Nanobody variants against a PemK/MazF family toxin

The surface covered by this nanobody was a largely acidic patch on a type II toxin-antitoxin system PemK/MazF family toxin from Bacillaceae. It centered on a loop carrying aspartate, glutamate, histidine and proline, with helices and a little strand around it. All structures and outcomes here were computed, not measured, and each shift in binding reflects how a structure prediction model rated that variant's interface.

Target sequence: MKPRRVVVISSDDINQNDEFEYILVAPINTIKEQERNKDWYSILKDDEHPIYTYIPNEKFERYVDLSQTASIHKSLLLKKYNKVDQERWCVLEENLLHCLSLGIFEGDAPGD

Starting nanobody: QVQLVESGGGLVQAGGSLRLSCAASGSISSIYSMGWYRQAPGKQREVVATSRRYRRERYADSVKGRFTISRDNDKNTVDLQMNNLKPEDTADYYCRAALSGSPRDVTAYWGQGTQVTVSS

Predicted structure:
Amino acid sequence: MKPRRVVVISSDDINQNDEFEYILVAPINTIKEQERNKDWYSILKDDEHPIYTYIPNEKFERYVDLSQTASIHKSLLLKKYNKVDQERWCVLEENLLHCLSLGIFEGDAPGD
Amino acid sequence: QVQLVESGGGLVQAGGSLRLSCAASGSISSIYSMGWYRQAPGKQREVVATSRRYRRERYADSVKGRFTISRDNDKNTVDLQMNNLKPEDTADYYCRAALSGSPRDVTAYWGQGTQVTVSS
Repeated sequence: MKPRRVVVISSDDINQNDEFEYILVAPINTIKEQERNKDWYSILKDDEHPIYTYIPNEKFERYVDLSQTASIHKSLLLKKYNKVDQERWCVLEENLLHCLSLGIFEGDAPGD
Repeated sequence: QVQLVESGGGLVQAGGSLRLSCAASGSISSIYSMGWYRQAPGKQREVVATSRRYRRERYADSVKGRFTISRDNDKNTVDLQMNNLKPEDTADYYCRAALSGSPRDVTAYWGQGTQVTVSS
């Protein structure tokens, strides 16, 4: 099993409480050079991607993939890295809100 | 295939108003986002305003309070109402549509642009 970079998206009430053994995370992936000519990359860079959130870096551009959000045991966290910048976090939060509730707020939720 | 046609650009005095319109045609049922971008001579293209399905509209800080983006689902158009125009708003304005799909298959289409010139 290879280690993966993640962002913790659960609240500090869960994350810092030793009685909770699990946290919510989303994976962070590196953007490969061949992806930079694709439409999804340009949409990502404009903060218009519905699921991915761009994370800038001088050496390795990355993105958060909210479609692979998961609950993991806290013992699987191997190494802490830097916090996501506040401005980038605000973009991530907007996508997270809509990924969890998209389409059900188009008026009354359908009874389906 | 989506085709985008912009209209409404022109010459206007500072403090004036213009309304840009972008009409989408073709395979339009999957359009997730429509928006307006601009590029002034010698500068990079920048976002002006976007409307994503089921989300708040987004605006560049430089245009907040002056510009309003709106969609008309019956006409398949997105409009940009530009009020209190300033000389620094002078640019080519481009419409962009983004189509939903799997996250790696979102697709963007661009219009050919419409020129806005704001004179003092």

Numbering runs sequentially along each chain, without an antibody scheme. In the starting model, the binder's Ser33 in CDR1 and Thr50, Arg52 and Arg58 in CDR2 gathered around the target's Glu48. Binder Tyr37 and Arg96 met target Asp46, while binder Arg55 reached the helix bearing target Asn95 and His98. The far end of CDR3 lay across the target's Asp39, Trp40, Ile43, His49 and Tyr52. Each variant was made from the working design, the best one up to that point, and compared with it. All changes were to the binder.

Arg55Lys, in CDR2, left computed binding about the same. The arginine had hydrogen-bonded to the target's Asn95 and Pro50 backbone and rested against His98. Lysine gave up the backbone bond but kept the other contacts and also lay against target Glu94. Either long, positive side chain seemed to suit this helix, and the starting sequence remained the working design.

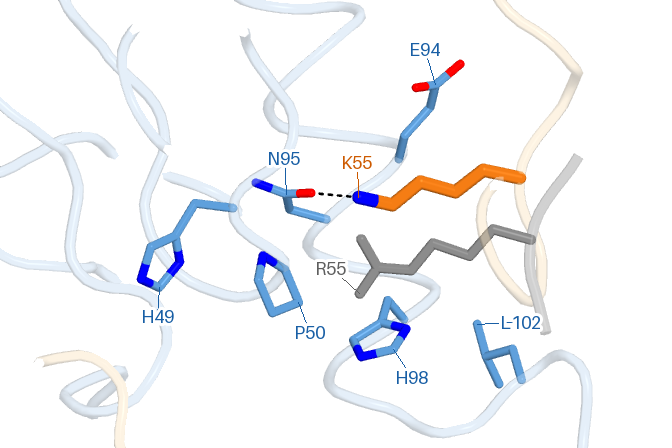
Arg55Lys near target Pro50, Glu94, Asn95 and His98, with the old side chain in gray, the new one in orange and target residues in blue. Dashes in these pictures mark polar contacts in a single prediction; the text follows the consensus of the predictions, so the two can differ.

Tyr54Trp, also in CDR2, made no real difference to the prediction and was not kept. The tyrosine had only grazed the target's His98 and Gly103, and tryptophan merely brushed target Pro110. A larger ring can add binding when it has a surface to bury itself against, and this one apparently found none.

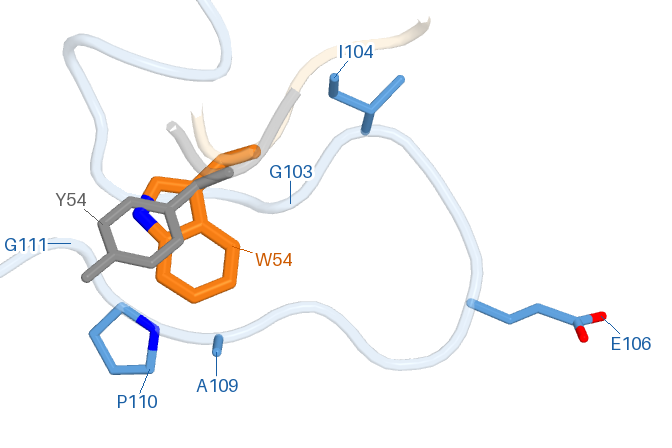
Tyr54Trp with target Gly103, Ile104, Glu106 and Pro110.

Tyr54Leu/Arg58Asn came out level in the prediction, so the working design stood. Leucine settled against the target's Gly103. The shorter, neutral asparagine lost the arginine's salt bridge to target Glu48, its bond to the Asp46 backbone and its packing on Asp47. Either those contacts were dispensable here or the leucine offset their loss, and the pair could not distinguish the two.

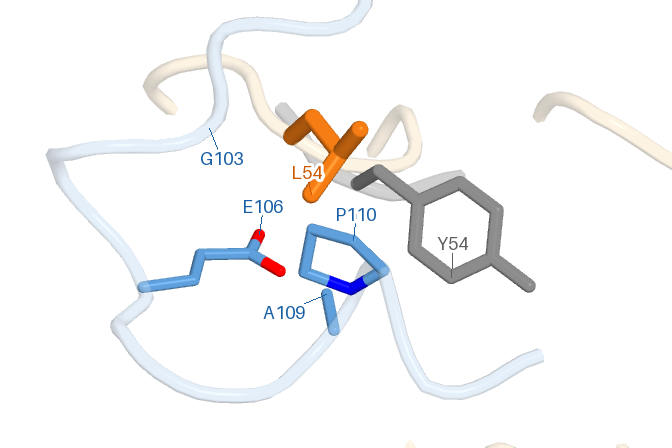
The Tyr54Leu change with target Gly103, Glu106, Ala109 and Pro110.

With Tyr54Gly, computed binding went up, and the variant became the working design. Glycine made no lasting contact with the target in place of the tyrosine's glancing ones, so the contacts did not explain the gain. Removing a side chain with little to do, or allowing backbone angles open mainly to glycine, may have helped CDR2 settle.

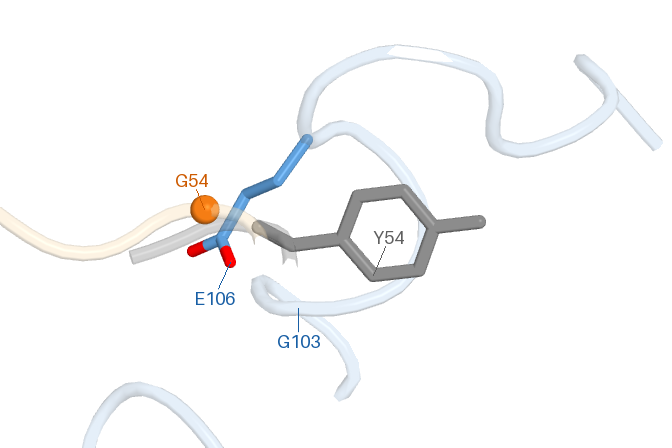
Tyr54Gly with target Gly103 and Glu106.

Ser33Tyr/Ala108Arg was computed to be unfavorable and was dropped. In CDR1, the serine's hydrogen bond to target Glu48 gave way to ring packing. In CDR3, arginine formed salt bridges with target Asp46 and Glu48, but the alanine's backbone bond to target Asp39 disappeared. The binder shifted on the target, and its Thr50 lost hold of Glu48. Two bulky replacements probably left too little room for the original fit, though their shares of the loss could not be separated.

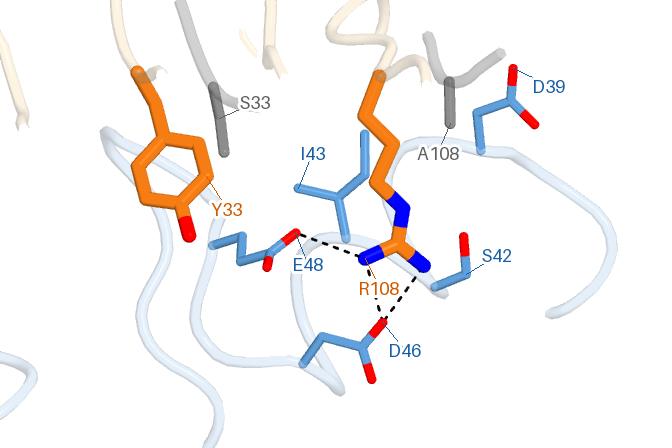
Ser33Tyr/Ala108Arg with target Asp39, Ile43, Asp46 and Glu48.

The CDR3 pair Arg104Ile/Val106Ile neither raised nor lowered computed binding appreciably, and was not adopted. Binder Arg104 had formed a salt bridge with target Glu35, packed on Trp40 and hydrogen-bonded to Tyr63, whereas its replacement only skimmed target Tyr52. At binder position 106, valine had touched the target's Trp40 and Ile43, and isoleucine lay against Ile43, His49 and Pro50. A loss at one position could have hidden a gain at the other.

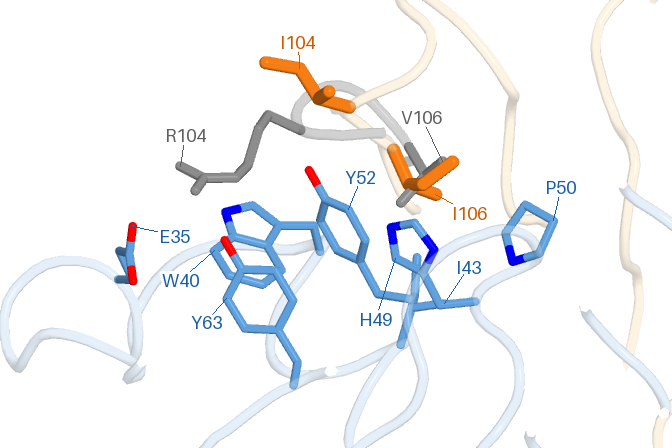
Arg104Ile/Val106Ile with target Glu35, Trp40, Ile43, His49, Pro50, Tyr52 and Tyr63.

For Arg53Ser, in CDR2, the prediction was essentially unchanged, as was the working design. The arginine had been at the edge of contact with target Glu106, and serine was similarly marginal to target His98. Even on an acidic target, a positive charge seemed to add little without a close partner.

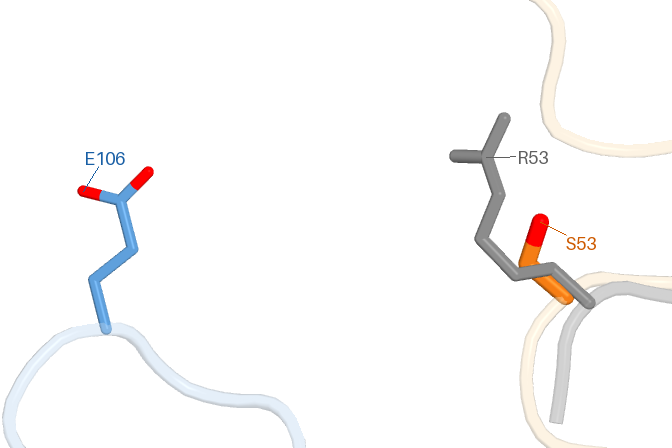
Arg53Ser with target Glu106.

Val106Ile alone came out ahead in the prediction and was carried forward. With one more carbon, the side chain again traded contact with target Trp40 for His49 and Pro50 while staying on Ile43, plausibly filling the space between helix and loop better. Binder Arg104, now retained, gained packing against target Tyr52. Since the same isoleucine had brought no net gain alongside Arg104Ile, removing that arginine had probably carried a cost.

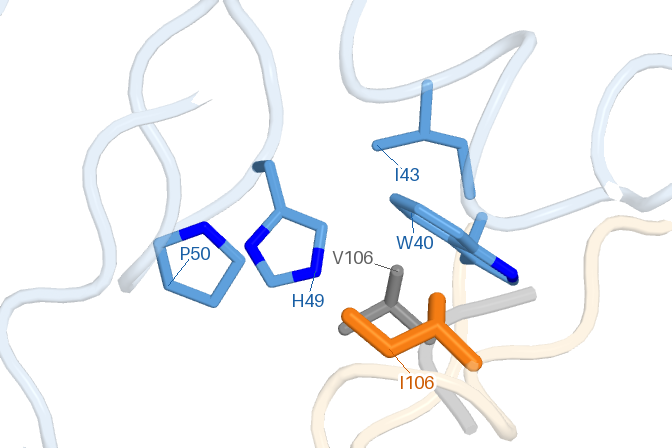
Val106Ile with target Trp40, Ile43, His49 and Pro50.

Ala108Arg by itself sent computed binding far down and was discarded. Alanine had sat against the target's Asp39 and hydrogen-bonded to it through the backbone. Arginine lost both contacts and only packed on target Ile43, with no salt bridge of its own this time. Binder Arg52 also lost its salt bridge to target Glu48. Both variants with this arginine had broken the Asp39 bond, suggesting that a long side chain kept this part of CDR3 from lying close to the helix.

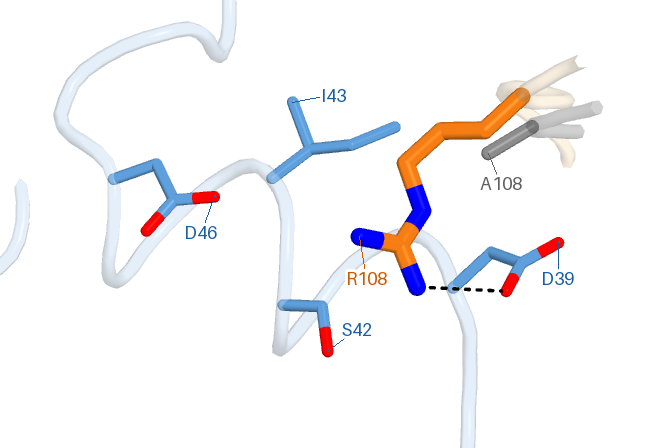
Ala108Arg with target Asp39, Ser42, Ile43 and Asp46.

Arg53Ser/Ser100Phe was expected to be a stronger binder, and both changes entered the working design. Binder position 53 stayed on the fringe of target His98. In CDR3, Ser100 had made no stable contact, but phenylalanine laid its ring on the target's Pro50 and Ile51, nonpolar side chains well suited to an aromatic partner. Binder Ile106 moved from target Pro50 toward Trp40, and binder Arg52 gave up a salt bridge to target Glu94. Because Arg53Ser had been neutral on an earlier working design, the phenylalanine was the likelier source of the gain.

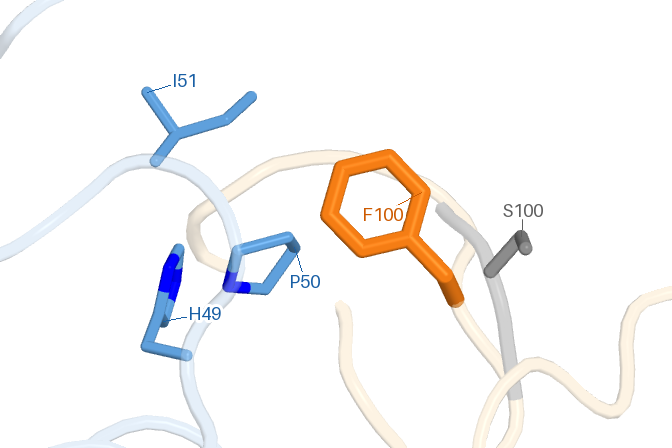
The Ser100Phe change with target His49, Pro50 and Ile51.

Computed binding held roughly steady with Arg52Ile, which was not retained. This CDR2 arginine had made a salt bridge with target Glu48 and hydrogen bonds to the backbone of Asp47 and Glu48. Isoleucine kept only the packing on Glu48, and binder Thr50 and Arg58 also lost their polar contacts with that residue. New hydrogen bonds from binder Tyr37 to Glu48 and from binder Arg55 to the target's Pro50 backbone may have compensated.

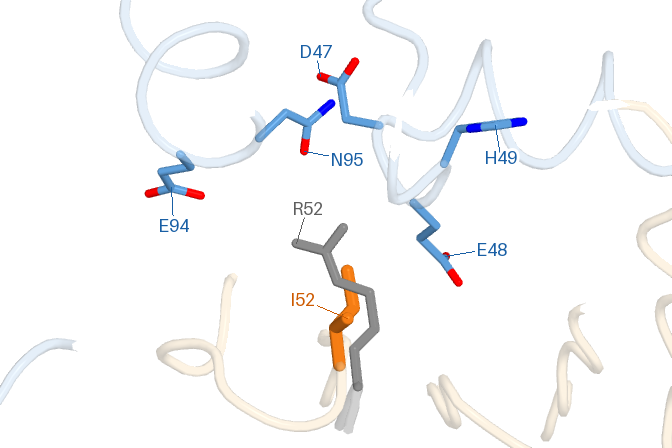
Arg52Ile with target Asp47, Glu48, His49, Glu94 and Asn95.

Thr50Tyr/Ile106His fell behind in the prediction and was set aside. The CDR2 threonine had hydrogen-bonded to target Glu48, while tyrosine bonded to the backbone from Asp46 to Glu48, and binder Arg52 lost its salt bridge there. Histidine at binder position 106 touched target His49 and Pro50 but left Trp40 and Ile43. Crowding at the acidic loop or a more polar residue on the hydrophobic patch could each have accounted for the loss.

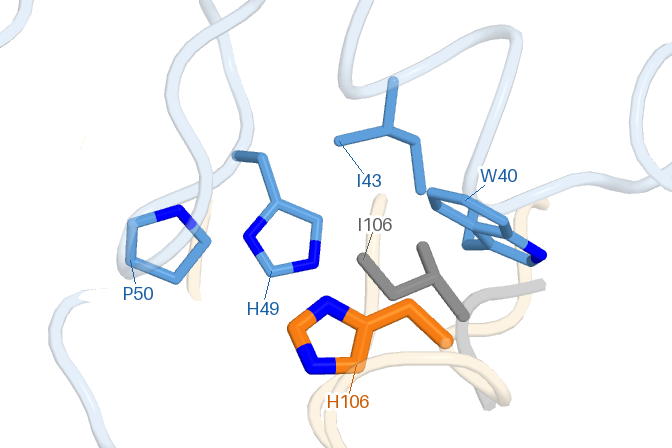
The Ile106His change with target Trp40, Ile43, His49 and Pro50.

Arg58Glu lowered computed binding and was not taken forward. The arginine had bonded to the backbone of target Asp46 and Asp47, packed on Asp47 and paired with Glu48. Glutamate did none of this and placed its negative charge near target Glu94. Given that neutral asparagine had been tolerated here in the company of Tyr54Leu, repulsion probably added to any cost of the missing contacts.

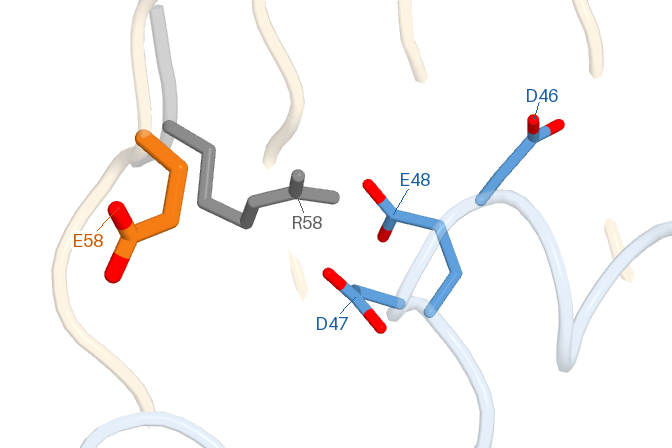
Arg58Glu with target Asp46, Asp47 and Glu48.

Ser33Thr/Thr50Ile gave a weaker expected binder, leaving the working design as it was. Threonine at binder position 33 preserved the hydrogen bond to target Glu48, but isoleucine at position 50 had no hydroxyl and could only pack there. Binder Tyr32 lost its bond to the Glu48 backbone, and binder Arg52 lost both that bond and its salt bridge, pairing with target Glu94 instead. The arrangement around Glu48 appeared sensitive to added bulk, although neither change was tested alone.

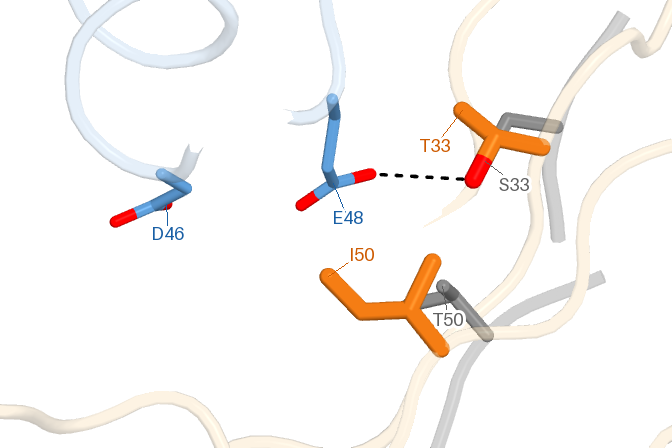
Ser33Thr/Thr50Ile with target Asp46 and Glu48.

Tyr32Trp/Ala108Ser proved unfavorable in the prediction and was left out. In CDR1, tryptophan still lay on target Pro50 but lacked the tyrosine's hydrogen bond to the Glu48 backbone, and neighboring binder Ser33 lost its bond to Glu48 too. Serine at position 108 kept the backbone bond to target Asp39 without the alanine's packing. Each change thus removed a contact, and either may have mattered.

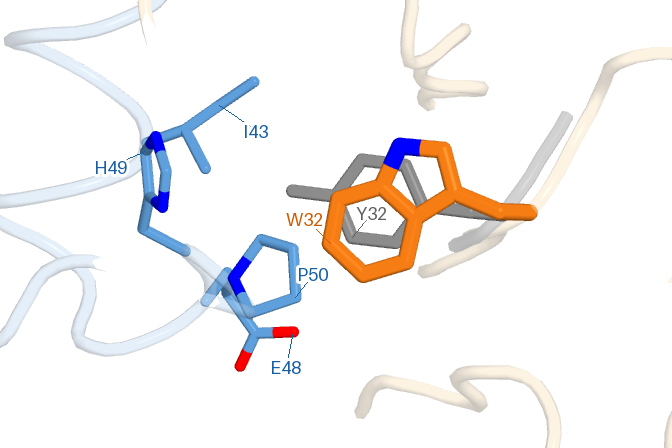
The Tyr32Trp change with target Ile43, Glu48, His49 and Pro50.

With Arg104Leu/Ala108Gly, computed binding dropped sharply, and the pair was rejected. The arginine had lain against the target's Trp40 and Tyr52 and hydrogen-bonded to Tyr63, whereas leucine made no consistent contact. Glycine kept the backbone bond to target Asp39 but had no methyl group to rest against it. The leucine's failure echoed that of isoleucine at position 104, but lost packing and extra flexibility at position 108 may also have contributed to so large a fall.

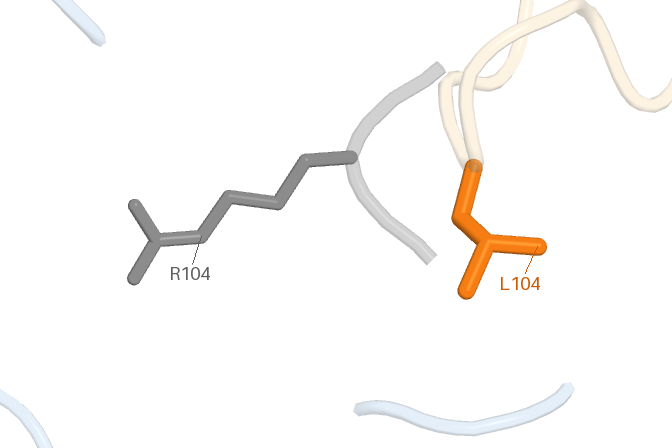
The Arg104Leu change, with the old binder overlaid on the new pose and no target residue near enough to draw.

Pro103His/Arg104Asn came out behind in the prediction and was not kept. The CDR3 proline had packed on target Tyr52 and made a backbone hydrogen bond to His49, while histidine scarcely reached Tyr52. Asparagine took over the bond to His49, packed on target Ile51 and Tyr52 and hydrogen-bonded to Tyr52 and Ser67, but the arginine's contacts with Trp40 and Tyr63 were gone. The loop seemed to have rearranged, and its new contacts apparently did not make up for the old ones.

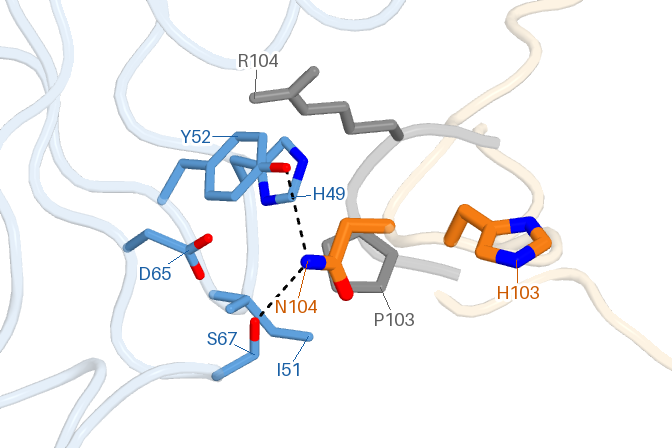
Pro103His/Arg104Asn, with the old binder overlaid on the new pose, near target His49, Ile51, Tyr52, Asp65 and Ser67.

Gly54Tyr/Arg58His took computed binding down and did not replace the working design. The restored tyrosine packed on the target's Ile104, where glycine had only neared His98. Histidine, shorter than arginine and mostly uncharged, made just a faint contact with target Glu48, losing the salt bridge and the backbone bonds to Asp46 and Asp47. The outcome agreed with the earlier preference for glycine at position 54, so it could not be assigned to the histidine alone.

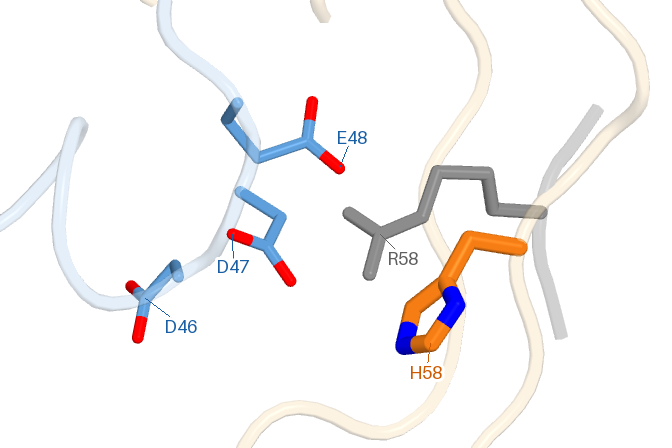
The Arg58His change with target Asp46, Asp47 and Glu48.

The best design overall carried Arg53Ser/Tyr54Gly/Ser100Phe/Val106Ile. It was expected to be a far stronger binder than the starting nanobody, although its interface was predicted with only moderate confidence.

Final nanobody: QVQLVESGGGLVQAGGSLRLSCAASGSISSIYSMGWYRQAPGKQREVVATSRSGRRERYADSVKGRFTISRDNDKNTVDLQMNNLKPEDTADYYCRAALFGSPRDITAYWGQGTQVTVSS

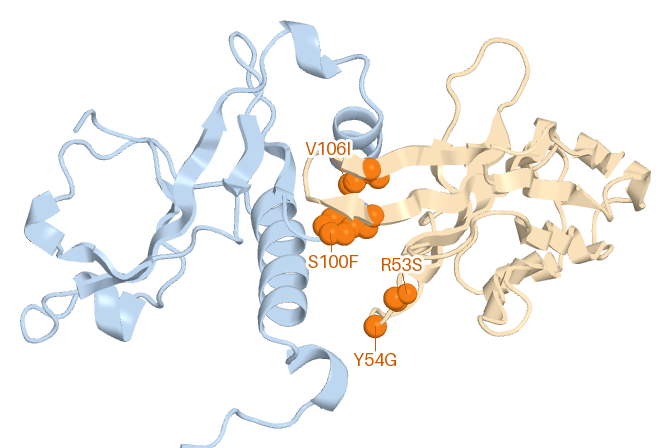
The whole final complex, with the target in pale blue, the binder in pale orange and side chains that differ from the start as orange spheres.

At the target's Asp46 to Glu48 loop, the predictions favored polar and positive partners: Tyr32 for the backbone, the small hydroxyl side chains of Ser33 and Thr50 for Glu48, and arginine at binder position 58. Binder Arg96 paired with Asp46 but was never varied, while Arg52 could give way to isoleucine and Arg55 to lysine with little predicted effect. The gains came with nonpolar cover beside that loop, from binder Phe100 on target Pro50 and Ile51 and binder Ile106 on target Trp40, Ile43 and His49, and with glycine at binder position 54, where the reason remained unclear.

The predictions also favored keeping binder Ala108 close against target Asp39 and, on the evidence of paired changes, keeping Pro103 and Arg104 at the aromatic patch of target Trp40, Tyr52 and Tyr63. The clearest things to avoid were arginine at binder position 108 and a negative charge at position 58. Larger side chains at positions 32, 33 and 50 also appeared only in variants that came out behind, though always alongside another change.